# A helical minibinder on a STAS/SEC14 domain

The binder covers a largely nonpolar surface of a STAS/SEC14 domain-containing protein from Archangiaceae, where two helices and neighboring loops flank a sheet. Every structure and effect here comes from a prediction model, with no binding measured.

Target: MLPDSSITFDDSHWPLRIVRFVGTPSSRQHEHYLETITTSLRRRERYVSVTDLTRVGLPTPEQRQRQVLWLQEHEGLIREVVLGMALVITSPDMRLSVSTVMHFKPLPVPYFVTAQEREAMGWAGARLEEQGLGLCPHEPKAGSGPRVASTSPR

Starting binder: DEDEEEYEEQKRQYKALKAKYEKLKKNPNVSKESLEEFKALLKRIGYLLKKAKNDKEARRKVAKMLIFIYLFFFFYGFA

Computed backbone of the complex, before any changes:
């Protein structure tokens, strides 16, 4: 049986991490997600995440509480290690909710909310360039590489 | 039944957010931009709630909005 929900990590472009949520995670999937991030934070290798929430379902009350406690517990490491968070959200209502909350309690790291994954990837690349970590793994050579928005003036 | 309980809970949560907004309006340290964004959020939720009693899709939209709001405001602190 194929799972109805998932949380997947794509670290193939590290220090760019892509996380994708589909459906409402099981408790096991959510704990694995938190442990995966915890492990990464403990390595103290700075990175930027792009999180795809375009197909996310409603978290359970238990998952919401767990997430908040986890964030409080790891805030210091997050500030040290996570250079930024780009959130991909197609729902205008959800974007309005996130935007409003961030006015009053911003995340401990720079963040960007967009409906377009390309914009999130561009923003993440610019954050990495700004921090001296170079371009995504799609920059394979010293000459001209794949397009990274941070190399053009905009 | 379960839909009706969810709708009544959403109304209670909305009323609580309106009260929070009224308190924030009186705080001189809160920017006009932040207040306008909060006002827009409340207007959108209120509009959807007028439909939510008999419209499951409207209730789902309200649920998503409220979950994100309460996750960040309530548990993360209001700083």

Mutations are in the binder, each set made on the incumbent, the best design so far.

## Helix 3 beside the target's Arg64

The first design is I67F+F74Y. Binder Ile67 lies against the target's Leu58, Pro59 and Arg64, while Phe74 has no lasting partner. The design ranks higher and becomes the incumbent. Phe67 keeps the same neighbors and Tyr74 reaches the target's Val68; either ring may add buried surface.

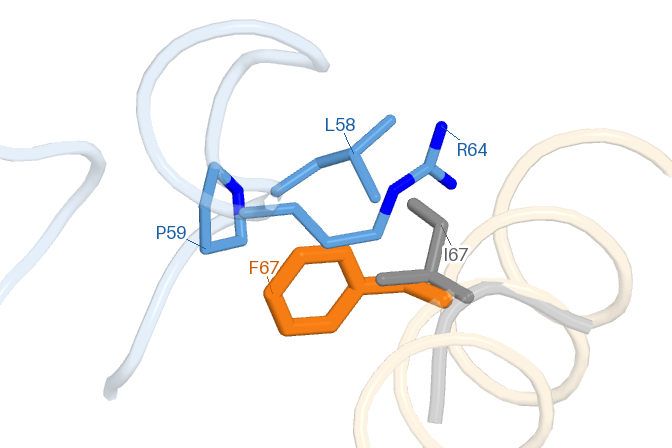
I67F beside target Leu58, Pro59 and Arg64, with the old side chain gray, the new one orange and target residues blue. Each close-up shows one of several predicted models, with close polar atoms joined by dashes; some don't hold up in repeat predictions, and the text doesn't count them.

L71Y replaces a leucine resting on the target's Arg64 and Gln67. It scores far above the incumbent and is carried forward. Tyr71 lies against Arg64, and the binder shifts, bringing its Phe72 onto target Leu87 and Val98. A ring plausibly suits arginine's flat, charged end better than leucine does.

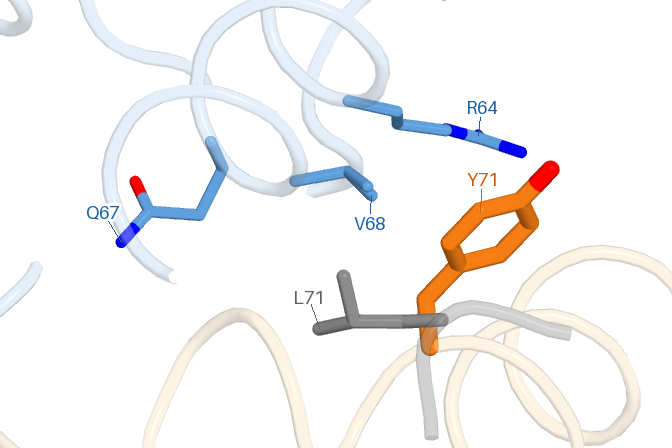
L71Y with target Arg64, Gln67 and Val68.

## Helix 2 and the helix 3 core

R44Y changes the arginine that forms a salt bridge with the target's Asp93. By the model, this design is much less likely to bind. Tyr44 hydrogen-bonds to Asp93, and binder Lys61 picks up a salt bridge there, but apparently neither replaces a positive charge at position 44.

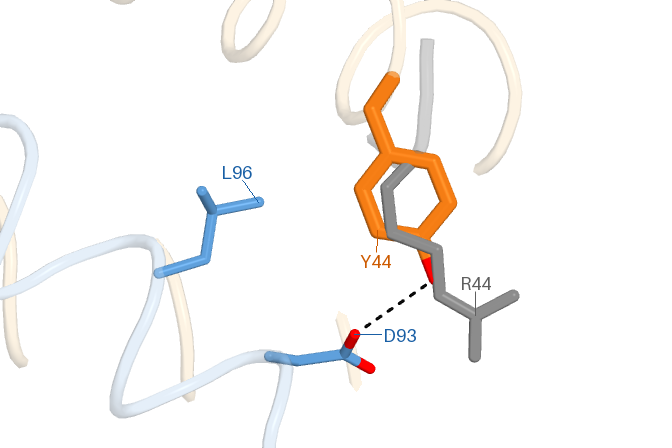
R44Y with target Asp93 and Leu96.

In S34G+K61N+A63G+A79R, Ser34 starts out hydrogen-bonded to target His103, Lys61 and Ala63 graze the target, and Ala79 meets its Tyr33. The design ranks lower. The pose moves, Gly34 loses the hydrogen bond and Arg79 finds no partner, though Asn61 bonds to target Asp93. Two new glycines may also loosen the helices.

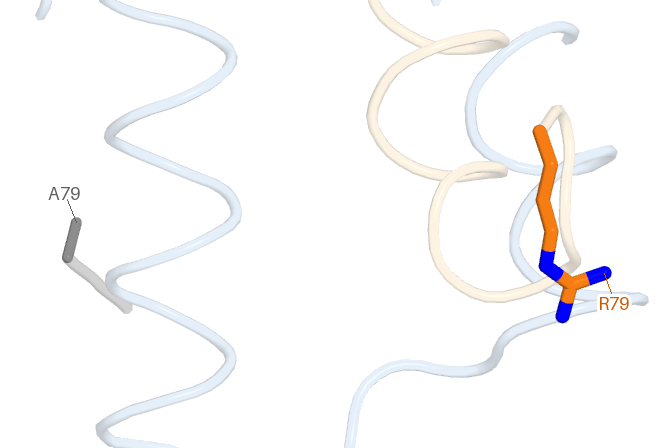
A79R, with the old binder laid onto the new pose and no target residue near enough to draw.

L41I+F72V alters Leu41, on the target's Leu96, Ser97 and Thr100, and Phe72, on its Leu87, Val98 and Met102. The pair scores well below the incumbent. Ile41 lets go of Thr100 and Val72 of Met102, while binder Tyr71 leaves target Arg64. Either mutation could be responsible.

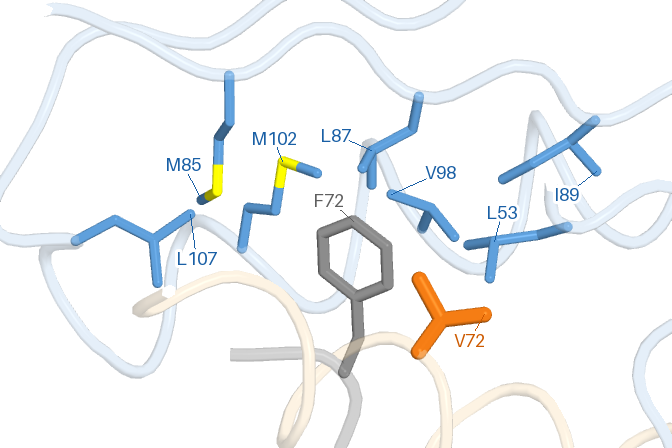
F72V among target Leu87, Val98, Met102 and their neighbors.

## The binder's C-terminal end

Next is I69A+F75D+G77D+F78L. Ile69 touches target Ser97 and Val101; Phe75 sits among target His30, Pro59, Gln63 and Gln67; Gly77 makes little contact; and Phe78 meets target Leu71, Ile78 and Pro108. This design is less likely to bind, by the model. In a shifted pose, Asp75 pairs with target Arg64, but Ala69 keeps only a glancing contact and Asp77 and Leu78 hold nothing. One salt bridge probably cannot repay the lost packing.

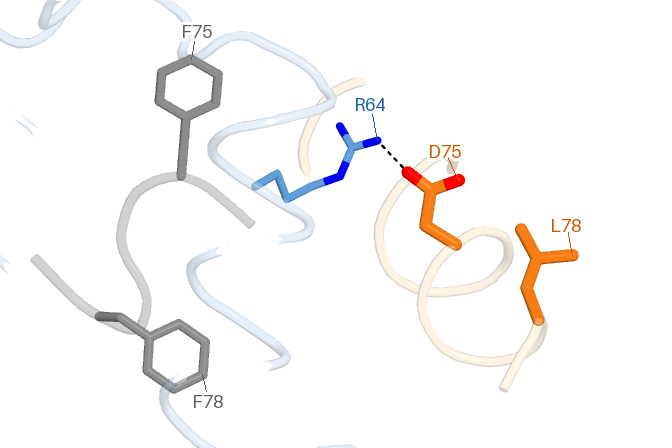
F75D and F78L with target Arg64, the old binder laid onto the new pose.

F38Y+R44K+Y74L+F75E involves Phe38, on target Thr100 and Phe104; Arg44, paired with Asp93; Tyr74, on target Val68 and Leu71; and Phe75 in its pocket. It ranks far lower. Tyr38 and Lys44 preserve their contacts, whereas Leu74 and Glu75 disengage as the binder moves, which points tentatively to the two lost rings.

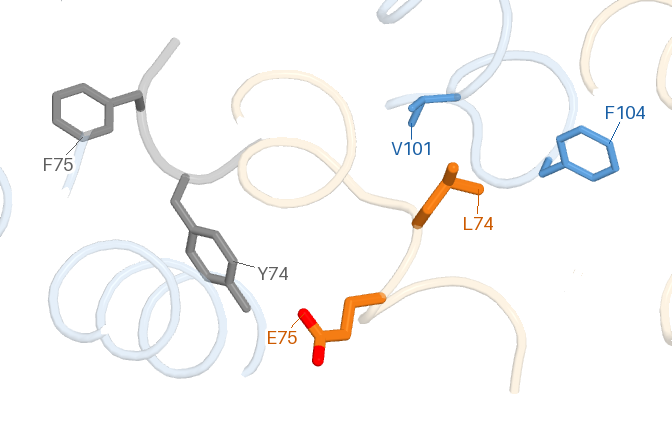
F75E and Y74L with target Val101 and Phe104, the old binder laid onto the new pose.

R44A+F78Y changes the partner of target Asp93 and the ring against target Leu71, Ile78 and Pro108. The result scores far below the incumbent. Ala44 cannot form a salt bridge, and Tyr78 ends up at target Lys105 in an altered pose. Losing the charge might suffice, as R44Y suggests, so the hydroxyl's effect is unclear.

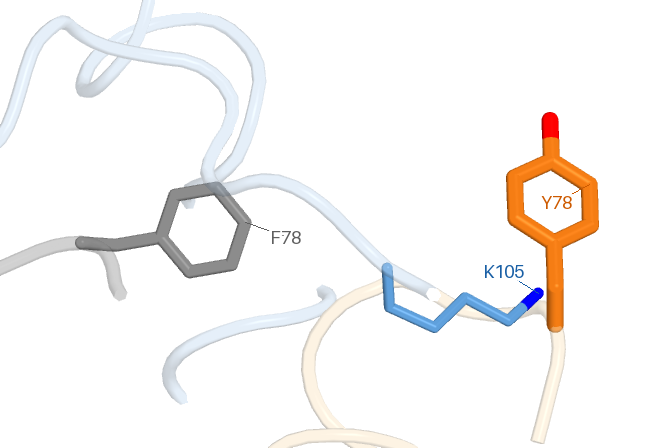
F78Y with target Lys105, the old binder laid onto the new pose.

L24W+F75N+G77F+F78N mutates Leu24, which leans on target Phe104, together with the lightly engaged Gly77 and the packed Phe75 and Phe78. The model finds binding much less likely. Trp24 stays on Phe104, but the pose changes, Asn75 and Phe77 only brush the target, and Asn78 has no steady contact. Small amides seem poor substitutes for these rings.

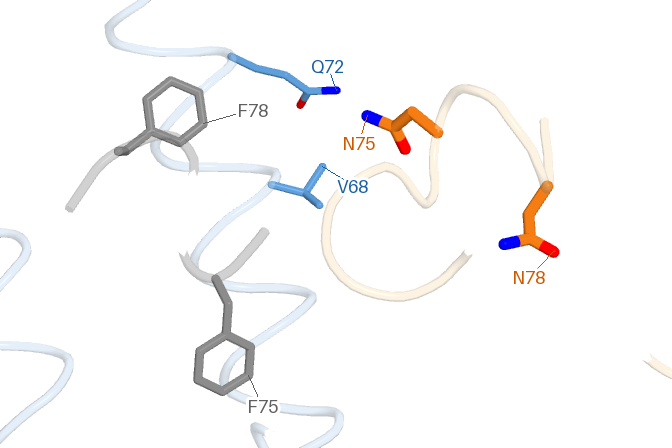
F75N and F78N with target Val68 and Gln72, the old binder laid onto the new pose.

## The middle of helix 3

In A16S+K64M+Y70E+F72V, Ala16 and Tyr70 have no stable contacts. Lys64 lies along target Val56, Leu58 and Met94, hydrogen-bonding to the Val56 backbone, and Phe72 touches target Leu87, Val98 and Met102. The design ranks higher, and all four mutations are kept. Met64 trades the hydrogen bond for contact with target Gly57, Ser16 stays clear, Glu70 skims target Lys105, and Val72 retains only Val98. Binder Phe68 gains target Leu53 and Ile89, and Phe73 gains Met85. Methionine may suit this greasy patch, but no mutation is isolated. Val72, which fared badly alongside L41I, is evidently tolerable here.

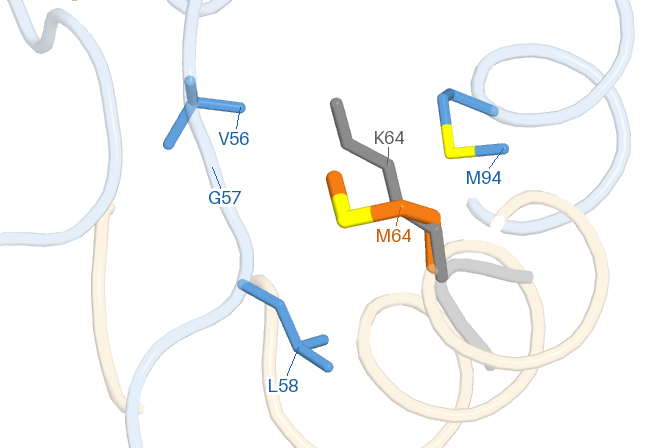
K64M with target Val56, Gly57, Leu58 and Met94.

Y71T removes the ring lying against the target's Arg64 and Val68. It scores far below the new incumbent. Thr71 makes no steady contact, and the binder shifts, losing the contact between its Phe73 and target Met85. As with L71Y, the inference is that a large ring here helps seat the helix.

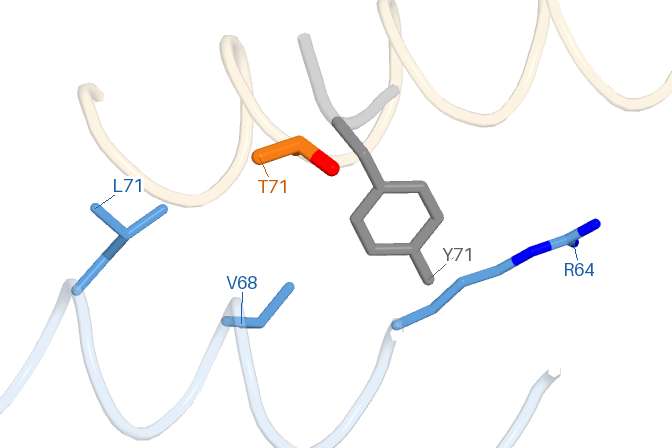
Y71T with target Arg64, Val68 and Leu71.

## Both flanks of the target's Asp93–Phe104 helix

E37A+F73L changes Glu37, hydrogen-bonded to target Ser99 and His103, and Phe73, nestled among target Met85, Val98, Val101, Met102 and Leu107. This design ranks much lower. Ala37 keeps a backbone hydrogen bond to target Thr100, while Leu73 touches only Lys105, and the shifted binder's Tyr71 leaves Arg64. Emptying the hydrophobic pocket is a plausible cause.

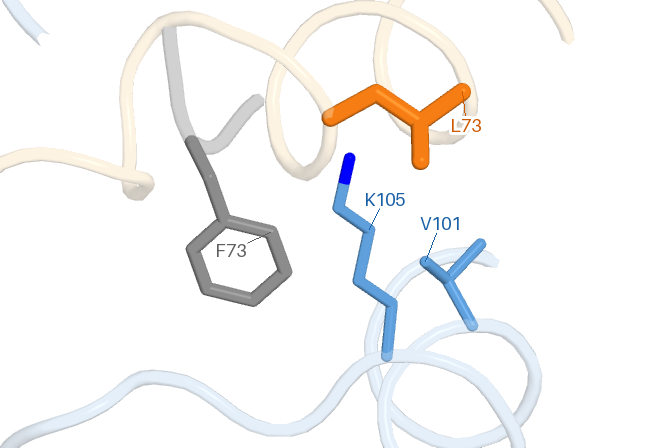
F73L with target Val101 and Lys105, the old binder laid onto the new pose.

E37I+F68W+F75P+G77V alters Glu37 at target Ser99 and His103, Phe75 in its pocket, the loosely placed Gly77, and Phe68, which contacts target Leu53, Val56, Ile89, Met94 and Val98. Binding is far less likely, by the model. Ile37 packs without hydrogen bonds, Trp68 loses Val56 and Ile89, Pro75 moves to target Met102 and Leu107, and Val77 meets target Tyr33 and Gln67. Proline may distort the helix end, though the causes cannot be separated.

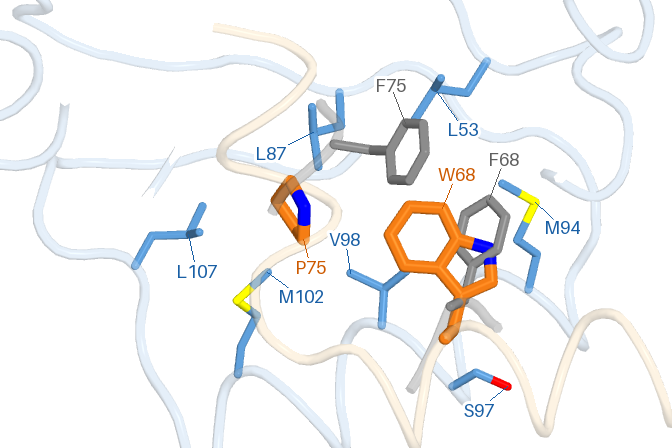
F68W and F75P with target residues including Leu53, Met94, Val98 and Met102.

E37A+Y71T takes away the glutamate at target Ser99 and His103 and the ring at Arg64 and Val68. It scores far below the incumbent. In the displaced pose, Ala37 rests on target Thr100 and His103, and Thr71 makes only faint contacts. Y71T alone already causes a large drop and could explain this one.

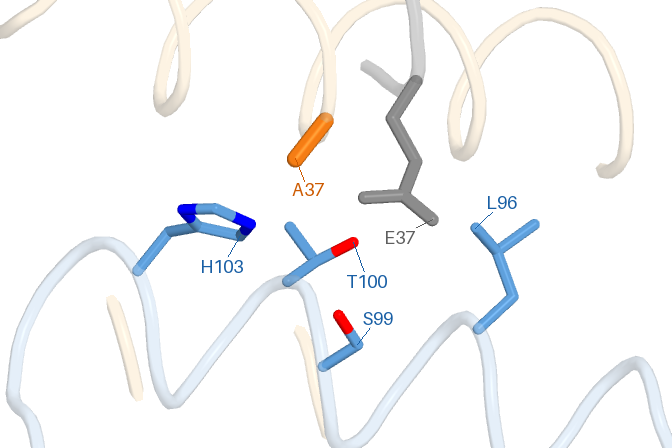
E37A with target Leu96, Ser99, Thr100 and His103.

L41H+F67R+E70K+Y76N replaces Leu41, on target Leu96, Ser97 and Thr100; Phe67, on Leu58, Pro59 and Arg64; Glu70, near Lys105; and Tyr76, on target Phe21, Leu53 and Val56. The design ranks far lower. The model cannot place it reliably, so its contacts are unknown. Making three packed side chains more polar, with a positive charge beside target Arg64, is a possible reason.

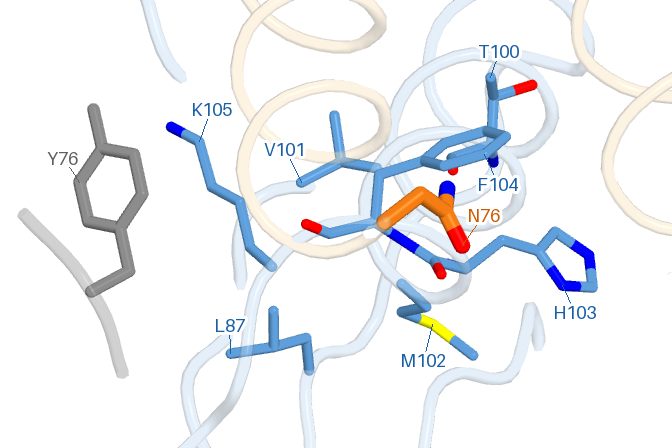
Y76N, laid onto the earlier design's pose, with target Leu87 and Thr100 through Lys105.

E37A+V62I pairs the change at Glu37, partner of target Ser99 and His103, with one at Val62, which has no regular contact. It scores about level with the incumbent, which stays. Ile62 remains off the target, and Ala37 touches His103 and bonds through its backbone to Thr100. The glutamate's hydrogen bonds thus appear dispensable, making F73L the likelier cause of the drop in E37A+F73L.

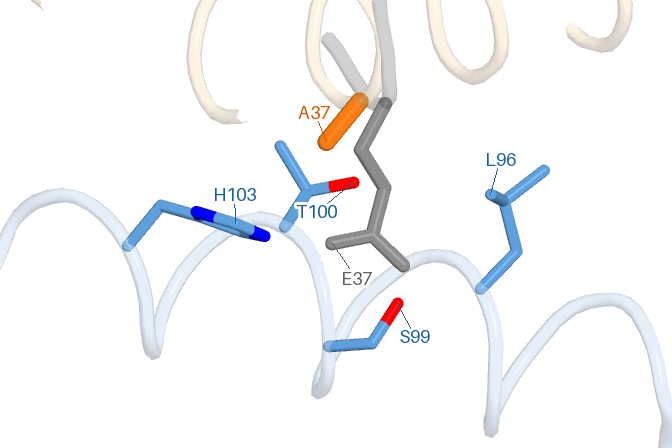
E37A with target Leu96, Ser99, Thr100 and His103.

## The whole interface

The best design carries A16S+K64M+I67F+Y70E+L71Y+F72V+F74Y. It ranks far above the start and has a confidently predicted interface.

Final binder: DEDEEEYEEQKRQYKSLKAKYEKLKKNPNVSKESLEEFKALLKRIGYLLKKAKNDKEARRKVAMMLFFIEYVFYFYGFA

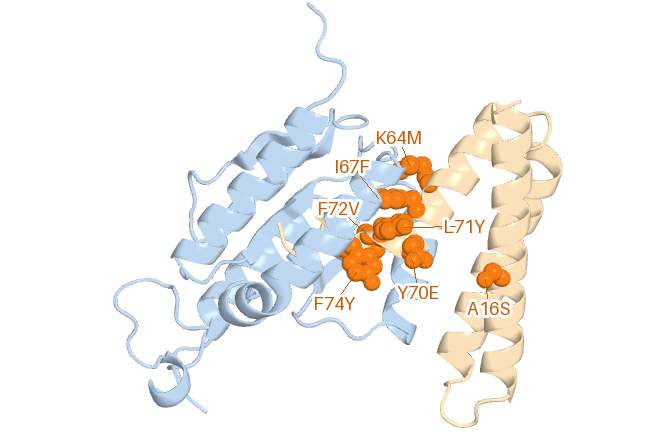
The final complex, target pale blue and binder pale orange, with side chains that differ from the start as orange spheres.

The predictions favor an aromatic-rich helix 3 and tail. Single mutations give the clearest support to binder Tyr71 against target Arg64, and to binder Arg44 paired with target Asp93. Phe73 appears to need its bulk in the pocket around target Met85 and Met102.

With evidence only from combined mutations, they also favor rings at binder positions 67, 68, 74, 75, 76 and 78, and nonpolar side chains at 41, 64 and 69. Binder Leu24 and Phe38 cover target Phe104, while position 37 seems to accept alanine and 72 can take valine. The changes to avoid, by the model, are removing the charge at 44, shrinking 71 or 73, and putting small or charged side chains in place of the packed rings.